An antibody Fv against a VapC family toxin

The most distinctive residue of this site is the target's very first, a methionine that lies against the antibody's second heavy-chain loop, while arginines elsewhere on the surface offer positive charge. The target is a VapC family toxin from a type II toxin-antitoxin system of Amnibacterium, possibly just one domain of it. All structures and changes in binding described here are computed, and none is measured at the bench.

Target sequence: MTRYGIDALVAVRLAEAGRGAPDGDQLVAPAAMRSDALRILYDEVRTGRREERDALELLRTIAGTPMRVLGDKVSLRTAWRIAADLGLDDPVPATYLAVTRLQADALVALEPGLLRLAEGVVPLAPASALLPQS

Starting Fv: VH: EVQLQESGPSLVKPSQTLSLTCSVTGDSISSNEWSWIRKFPGNKLEYMGYINNNGGTSYHPSLKSRISITRDTSKNQHYLQLSSVTTEDTATYYCANDFLDYWGEGTLVTVSA VL: DIVLTQSPATLSVTPGDSVSLSCRASQSVDEALHWYQQKSHESPRLLIKYIEYPASGIPSRFSGSGSGTDFTLSINSVETEDFGMYFCQQSRSSPYTFGGGTKLEIK

Co-folded model of the target and the binder:
């Protein structure tokens, strides 16, 4: 069993595949992940890249996906320290790093900015750990 | 309020399988993730293993060949099986949630011929 | 496995004393170090999570500090209800492990 932090893009891709974590591995995410997934899917519908019915179903699937969601004092203070140490303008990416550091063994992410910030802060695992190549 | 209660036999013979049930009452909206811990004579604690809400398990390496943690989500129960027990498995067995902030009362299991 | 070494093994004190209990990890556990109290005939109780954050309902006389491999539980002005066993535990790496415990007893 491995514990994986995930970003919102990974959560969307797992929902598209109709799966949670493989074989009893655990998913961990900050509370912001659900808001970020909403933003991603809403923008896809607004720009004609996805049907609205599909987006709403994916949001329901994400909400029902088993995972640990953290937004408590410890995770927020850890995110603040990480964001300050990295000199970030936007601290929200640091919430993904914080929950990984506190409750996961590695981060699986698809967002390129988050992947760059994660170097040297948390261990990374490849997307294939959760999303097999088709 | 979440409450956990262990149940099962208090005496098991060597070479048999120890089987315990953890019954969970009260609502825990955020967690179906459960741990088993045991306390040996002499006040040593061992984290035995964990089952997550996906059914995945993680076991202490020394127990991996003998331990099974399973669940029945419809009954709000999870189960510990430990096979091929010896007198060194005599301990008080606790179930707990994954953050270890809710613990059962514990049940003493003695392994004796 | 990450080994947690607690010292002293036994600490004899008078109520009102202030004490410190040590936990040292064989490798860094980052922030994932927690403290539990277990009184006679009771289940363990979470006192402090993630080095320094008290669990719900824990008296302010309990505090935690440290980093990486060296951690301390402090009890300011010990009360008679505080006597019992104290354990540290790490959740950084599987298998999760406990320290050997410190017994706090009345002098």
């Amino acid at each position: 069993m491995t514990r994986y932090g995930i970003d919102a893009l990974v959560a969307v891709r797992l929902a598209e595949a109709g799966r949670g974590a493989p074989d009893g591995d655990q998913l961990v995410a900050p509370a912001a992940m659900r808001s970020d997934a909403l933003r991603i899917l809403y923008d896809e519908v607004r720009t004609g890249r996805r049907e609205e019915r599909d987006a709403l179903e994916l949001l329901r699937t994400i909400a029902g996906t088993p995972m640990r969601v953290l937004g408590d004092k410890v995770s927020l203070r850890t995110a603040w320290r990480i964001a300050a140490d990295l000199g970030l303008d936007d601290p929200v990416p640091a919430t993904y790093l914080a929950v990984t550091r506190l409750q996961a063994d590695a981060l699986v992410a698809l967002e390129p900015g988050l992947l760059r910030l994660a170097e040297g802060v948390v261990p990374l695992a490849p997307a294939s750990a959760l999303l097999p190549q088709s | 309020e979440v409450q956990l209660q262990e149940s099962g036999p208090s005496l098991v013979k060597p070479s048999q399988t120890l089987s315990l049930t953890c019954s969970v009452t009260g609502d825990s909206i955020s967690s179906n993730e459960w741990s088993w811990i045991r306390k040996f004579p002499g006040n040593k604690l061992e984290y035995m293993g964990y089952i997550n809400n996906n059914g995945g398990t993680s076991y202490h390496p020394s127990l991996k060949s003998r331990i099974s943690i399973t669940r029945d989500t419809s009954k709000n129960q999870h189960y510990l099986q430990l096979s091929s027990v010896t007198t060194e498995d005599t301990a008080t067995y606790y179930c707990a949630n994954d953050f270890l902030d809710y613990w059962g009362e514990g049940t003493l299991v003695t392994v004796s011929a | 496995d990450i080994v947690l070494t607690q010292s002293p093994a036994t600490l004899s004190v008078t109520p009102g004393d202030s004490v410190s209990l040590s936990c040292r990890a064989s490798q860094s556990v980052d922030e994932a170090l927690h403290w539990y109290q277990q009184k006679s005939h009771e289940s363990p109780r979470l006192l402090i999570k993630y080095i320094e954050y008290p669990a719900s309902g824990i008296p302010s006389r309990f505090s935690g500090s440290g980093s990486g491999t060296d951690f301390t539980l402090s009890i300011n002005s010990v009360e008679t209800e505080d006597f019992g066993m104290y354990f540290c535990q790490q959740s950084r790496s599987s298998p999760y492990t406990f320290g050997g415990g410190t017994k706090l007893e009345i002098k």

Numbering is sequential along each chain. H: and L: mark the antibody's heavy and light chains, and unprefixed residues belong to the target. Each candidate is built on the baseline, the best design so far.

At the start, CDR-H2 covers M1 and reaches G24 and P66, while H:E33 and H:D98 form salt bridges with R68. On the light chain, L:E31 pairs with R101, CDR-L3 hydrogen bonds to R3, and L:Y50 and L:Y53 rest against a helical patch around V74.

The first candidate combines H:G56S with L:Y53F. The glycine, in CDR-H2, only grazes M1 and G24, whereas the tyrosine, in CDR-L2, lies against K73, V74 and R77. The model suggests that the pair leaves affinity much lower than before. No reliable bound arrangement emerges, so there are no new contacts to read. Serine may strain a turn that needs glycine's flexibility, or the tyrosine hydroxyl may be missed among these basic residues; the two effects cannot be separated.

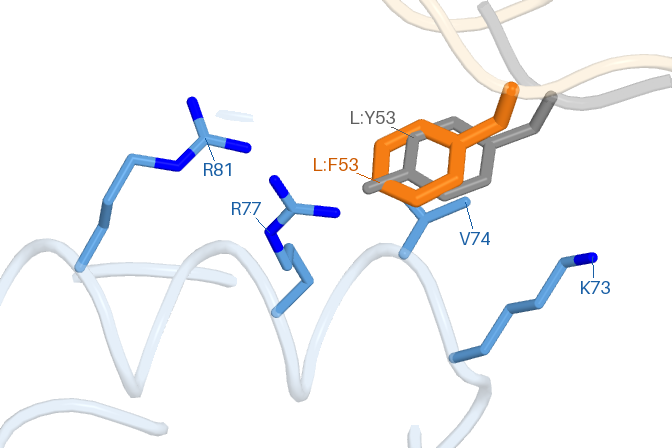
L:Y53F beside K73, V74, R77 and R81, with the old side chain gray, the new one orange and target residues blue. These views use one predicted model apiece and draw its polar contacts as dashes; only those that persist from model to model count as bonds in the text.

Next come H:N53H and H:T57A, both in CDR-H2. The asparagine rests on P66, and the threonine brushes M1. With these substitutions, predicted binding weakens. The Fv is not placed with confidence, leaving open whether the bulkier histidine or the trimmed threonine is responsible.

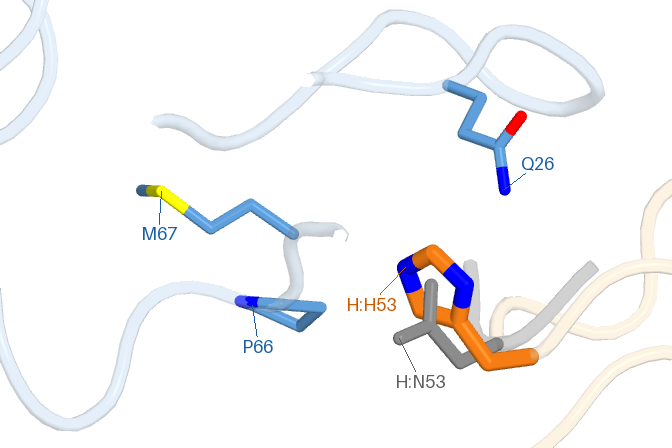
H:N53H with Q26, P66 and M67 of the target.

H:N53H is then tried alone, again replacing the asparagine that meets P66. Of the two, baseline and variant, the better predicted binder is the baseline, by a wide margin. The complex is again uncertain, but histidine is evidently enough to cause a loss, perhaps because its ring fits poorly where a small amide sat. Why the loss is milder alongside H:T57A is unclear.

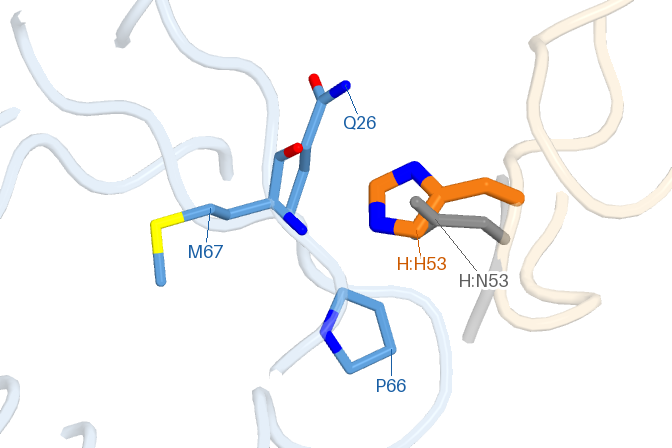
The single substitution H:N53H near Q26, P66 and M67.

L:Y53G removes the side chain that lies across K73, V74 and R77. With glycine in place, the binder is expected to underperform the baseline. There is no dependable pose to inspect. An aromatic ring can cover both valine and the aliphatic stems of lysine and arginine, so lost surface is a plausible cause, as is a looser loop.

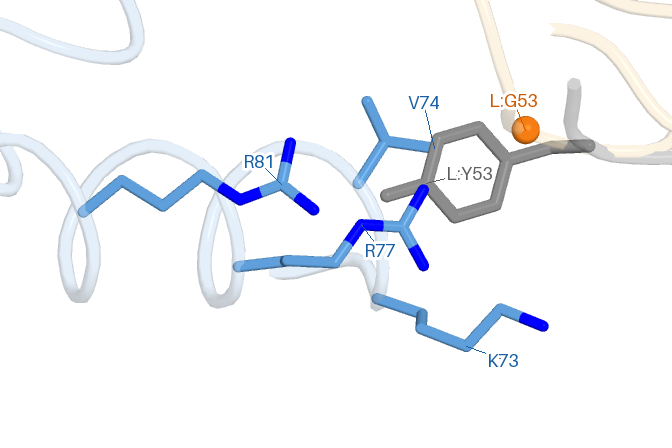
L:Y53G facing K73, V74, R77 and R81.

The following candidate pairs H:S31M with H:Y50M. The serine, in CDR-H1, has no consistent contact with the target, and the tyrosine, in CDR-H2, leans on M1. The model suggests that these leave affinity much higher than before, and both pass into the baseline. H:M31 still makes no lasting contact, while H:M50 keeps the contact with M1. A flexible, nonpolar side chain may settle around the target's methionine better than a rigid ring does, but neither substitution is isolated, so the credit belongs to the pair.

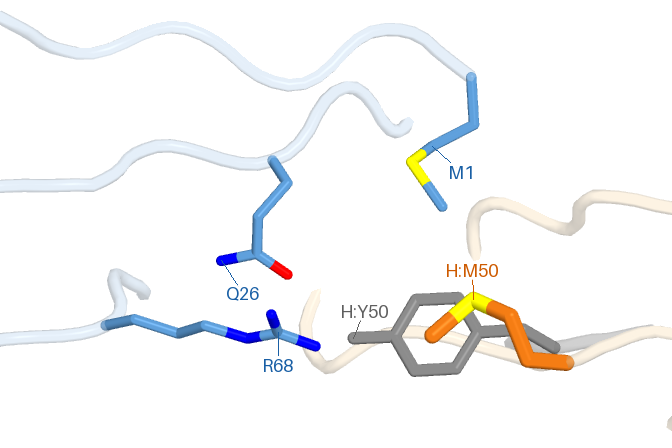
H:Y50M with M1, Q26 and R68.

H:D98E lengthens, by one methylene, a CDR-H3 residue that lies against R68 and forms a salt bridge with it. With this substitution, predicted binding improves, and it is carried forward. The glutamate still lies against R68, but the salt bridge is no longer seen. The extra length may suit the arginine's stem, though the contacts do not really explain the gain.

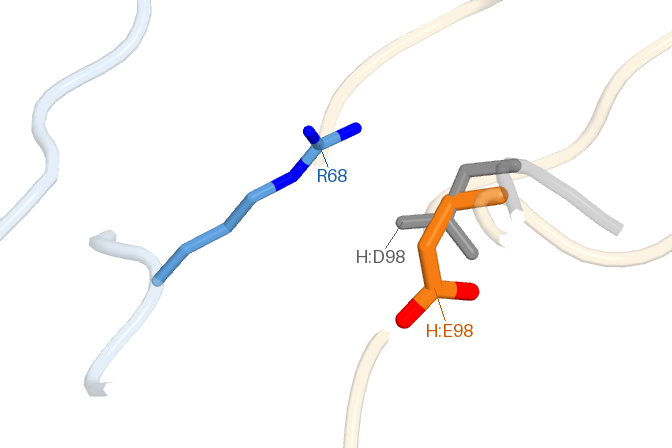
H:D98E beside R68.

Another candidate combines H:M31S, restoring the original serine, with H:G56S. The methionine has no steady partner, and the glycine just skims M1 and G24. Between this variant and the baseline, the prediction strongly favors the baseline. No convincing complex forms in the model. Both candidates containing H:G56S lose heavily, which casts suspicion on it, although an indirect contribution from H:M31 remains possible.

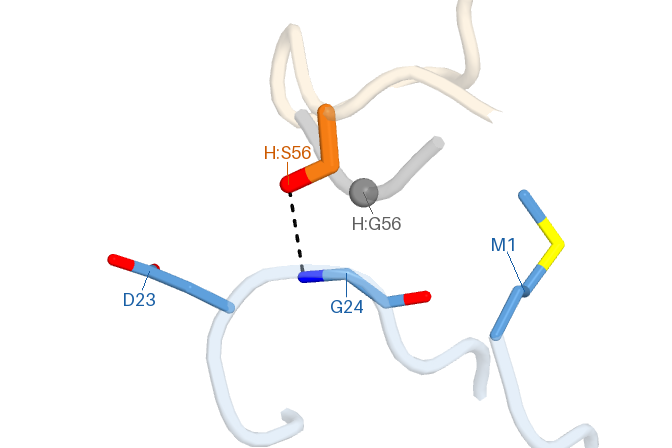
H:G56S near M1, D23 and G24.

H:N53D and L:D30N exchange amide and acid in opposite directions. In the current baseline, H:N53 hydrogen bonds to Q26 and the M67 backbone as well as resting on P66, and L:D30, in CDR-L1, forms a salt bridge with R101. With both in place, the binder is predicted to underperform the baseline. H:D53 only brushes Q26, P66, M67 and R68, and L:N30 touches R101 without the charge pairing. Elsewhere, H:E33 no longer lies against R68, and L:R92 loses its hydrogen bond to the A104 backbone. Aspartate lacks asparagine's side-chain hydrogen bond donor and asparagine lacks aspartate's charge, so either change could account for the decline.

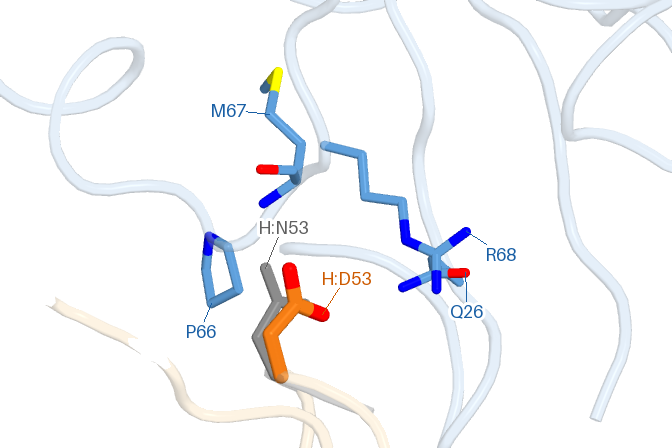
H:N53D with Q26, P66, M67 and R68.

L:Y96L replaces the CDR-L3 tyrosine that hydrogen bonds to R3. The model suggests that it leaves affinity far lower than before. The binding mode becomes uncertain. Leucine is hydrophobic but has neither the reach nor the hydroxyl to engage the arginine in the same way, which probably matters here.

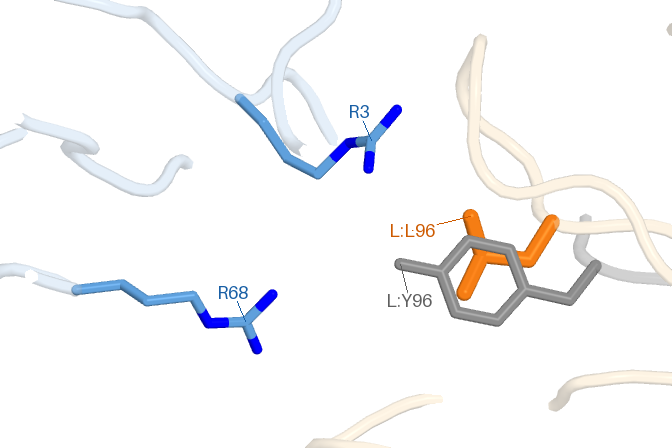
L:Y96L with R3 and R68.

L:Y96Q puts a polar side chain in place of the same tyrosine, the partner of R3. With glutamine, computed binding weakens. The new residue makes no persistent target contact, and the backbone hydrogen bond from L:S91 to R3 disappears too. Taken with leucine, this suggests that neither hydrophobicity nor polarity alone suffices, and that the ring holds the hydroxyl where R3 can use it.

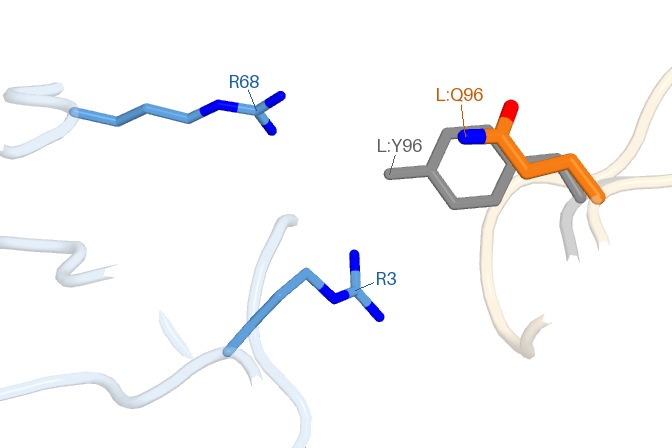
L:Y96Q with R3 and R68.

H:N53H returns, now with L:R92K. The asparagine engages Q26, P66 and M67. The CDR-L3 arginine hydrogen bonds to R3 through its own backbone, despite their nearby like charges, and also bonds to the backbones of R101 and A104. Of the two designs, the baseline is predicted to be much the better binder. The variant has no trustworthy pose. Lysine offers fewer hydrogen bonding options than arginine, but histidine was already costly alone, so this says little about L:R92K.

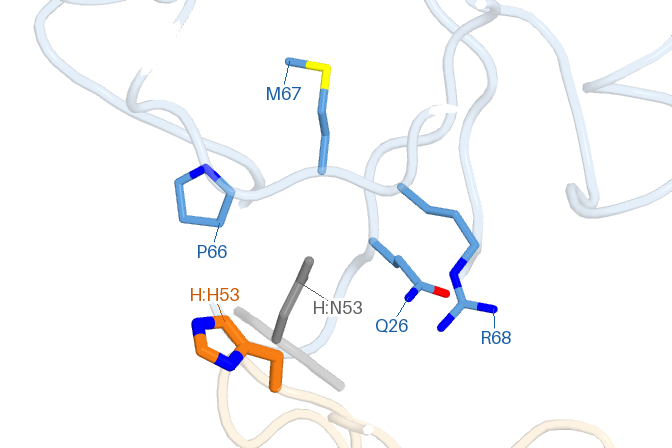
H:N53H among Q26, P66, M67 and R68.

H:N53P and H:N54I replace adjacent CDR-H2 asparagines. The first contacts Q26, P66 and M67; the second hydrogen bonds to the A21 and D25 backbones and nestles against G24 and P66. With this pair in place, the binder is expected to fall far short of the baseline. The model cannot settle on a complex. Neither new side chain can hydrogen bond, and proline also constrains the loop, so either could be at fault.

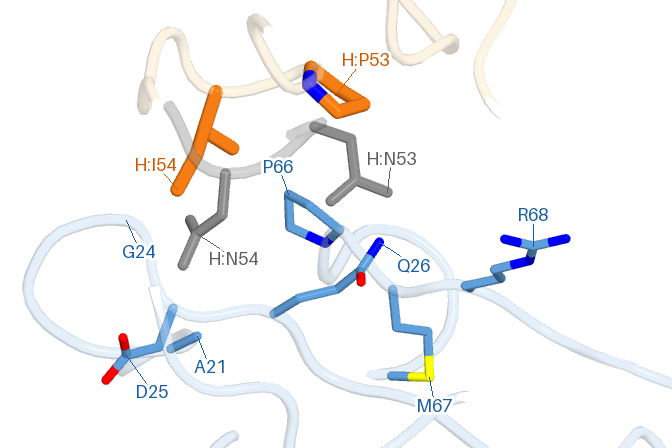
H:N53P and H:N54I with A21, G24, D25, Q26, P66, M67 and R68.

H:N53V puts a small, branched hydrophobe in place of the amide that meets Q26, P66 and M67. The model suggests that it leaves affinity lower than before. Valine finds no stable contact, H:N54 loses its bond to the A21 backbone, and H:E33 stops lying against R68. The asparagine thus appears to help position its neighbors, and compact size alone does not replace it.

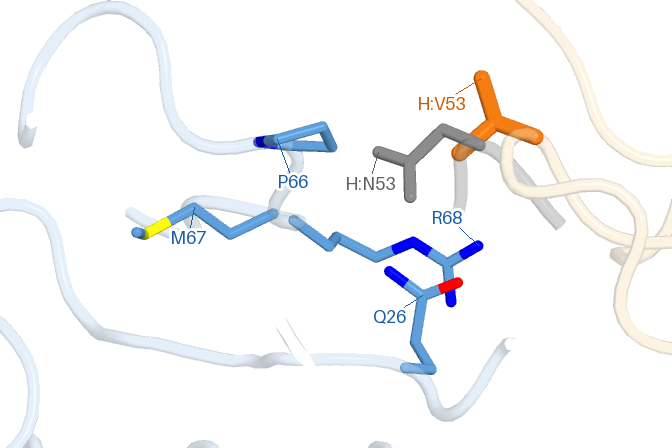
H:N53V near Q26, P66, M67 and R68.

H:N53P is also combined with H:E98Q, removing the amide that engages Q26, P66 and M67 and neutralizing the glutamate that rests on R68. With these substitutions, predicted binding weakens sharply. No well-defined complex results. Every replacement of H:N53 has accompanied a loss, so proline is a likely contributor, and the value of the charge on H:E98 stays unresolved.

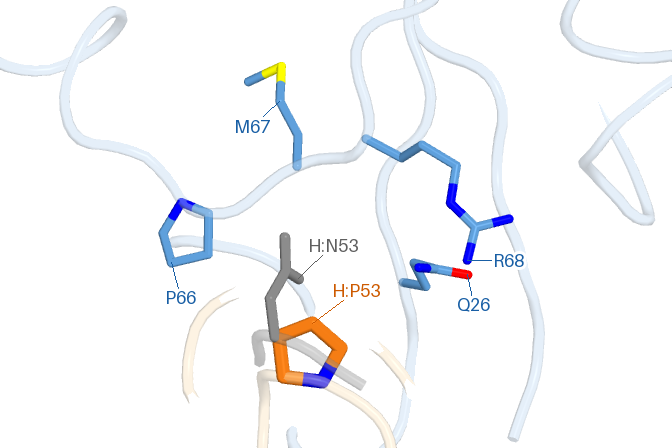
H:N53P with Q26, P66, M67 and R68.

The best design overall carries H:S31M, H:Y50M and H:D98E. It is predicted to bind far better than the starting Fv, although its modelled interface is only moderately confident.

Final Fv: VH: EVQLQESGPSLVKPSQTLSLTCSVTGDSISMNEWSWIRKFPGNKLEYMGMINNNGGTSYHPSLKSRISITRDTSKNQHYLQLSSVTTEDTATYYCANEFLDYWGEGTLVTVSA VL: DIVLTQSPATLSVTPGDSVSLSCRASQSVDEALHWYQQKSHESPRLLIKYIEYPASGIPSRFSGSGSGTDFTLSINSVETEDFGMYFCQQSRSSPYTFGGGTKLEIK

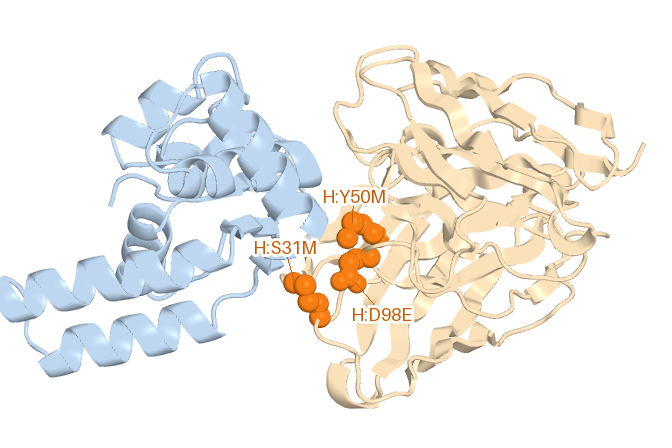
The whole final complex, with the target pale blue, the binder pale orange and side chains that differ from the start as orange spheres.

Against this target, the predictions favor a CDR-H2 with small amides at H:53 and H:54, bonding to Q26 and exposed backbone, with the firmer evidence at H:53. They favor methionine at H:50 against M1, at least together with H:M31, and glutamate over aspartate at H:98 beside R68. Tyrosine is preferred at L:96 for R3, and at L:53 for the patch of K73, V74 and R77. The best model also sets acids against the arginines, H:E33 with R68, L:D30 and L:E31 with R101, and L:E52 with R81, though none of these is tested alone. The changes to avoid, on these predictions, are replacing H:N53, giving up either of those tyrosines and, less certainly, adding a side chain at H:G56.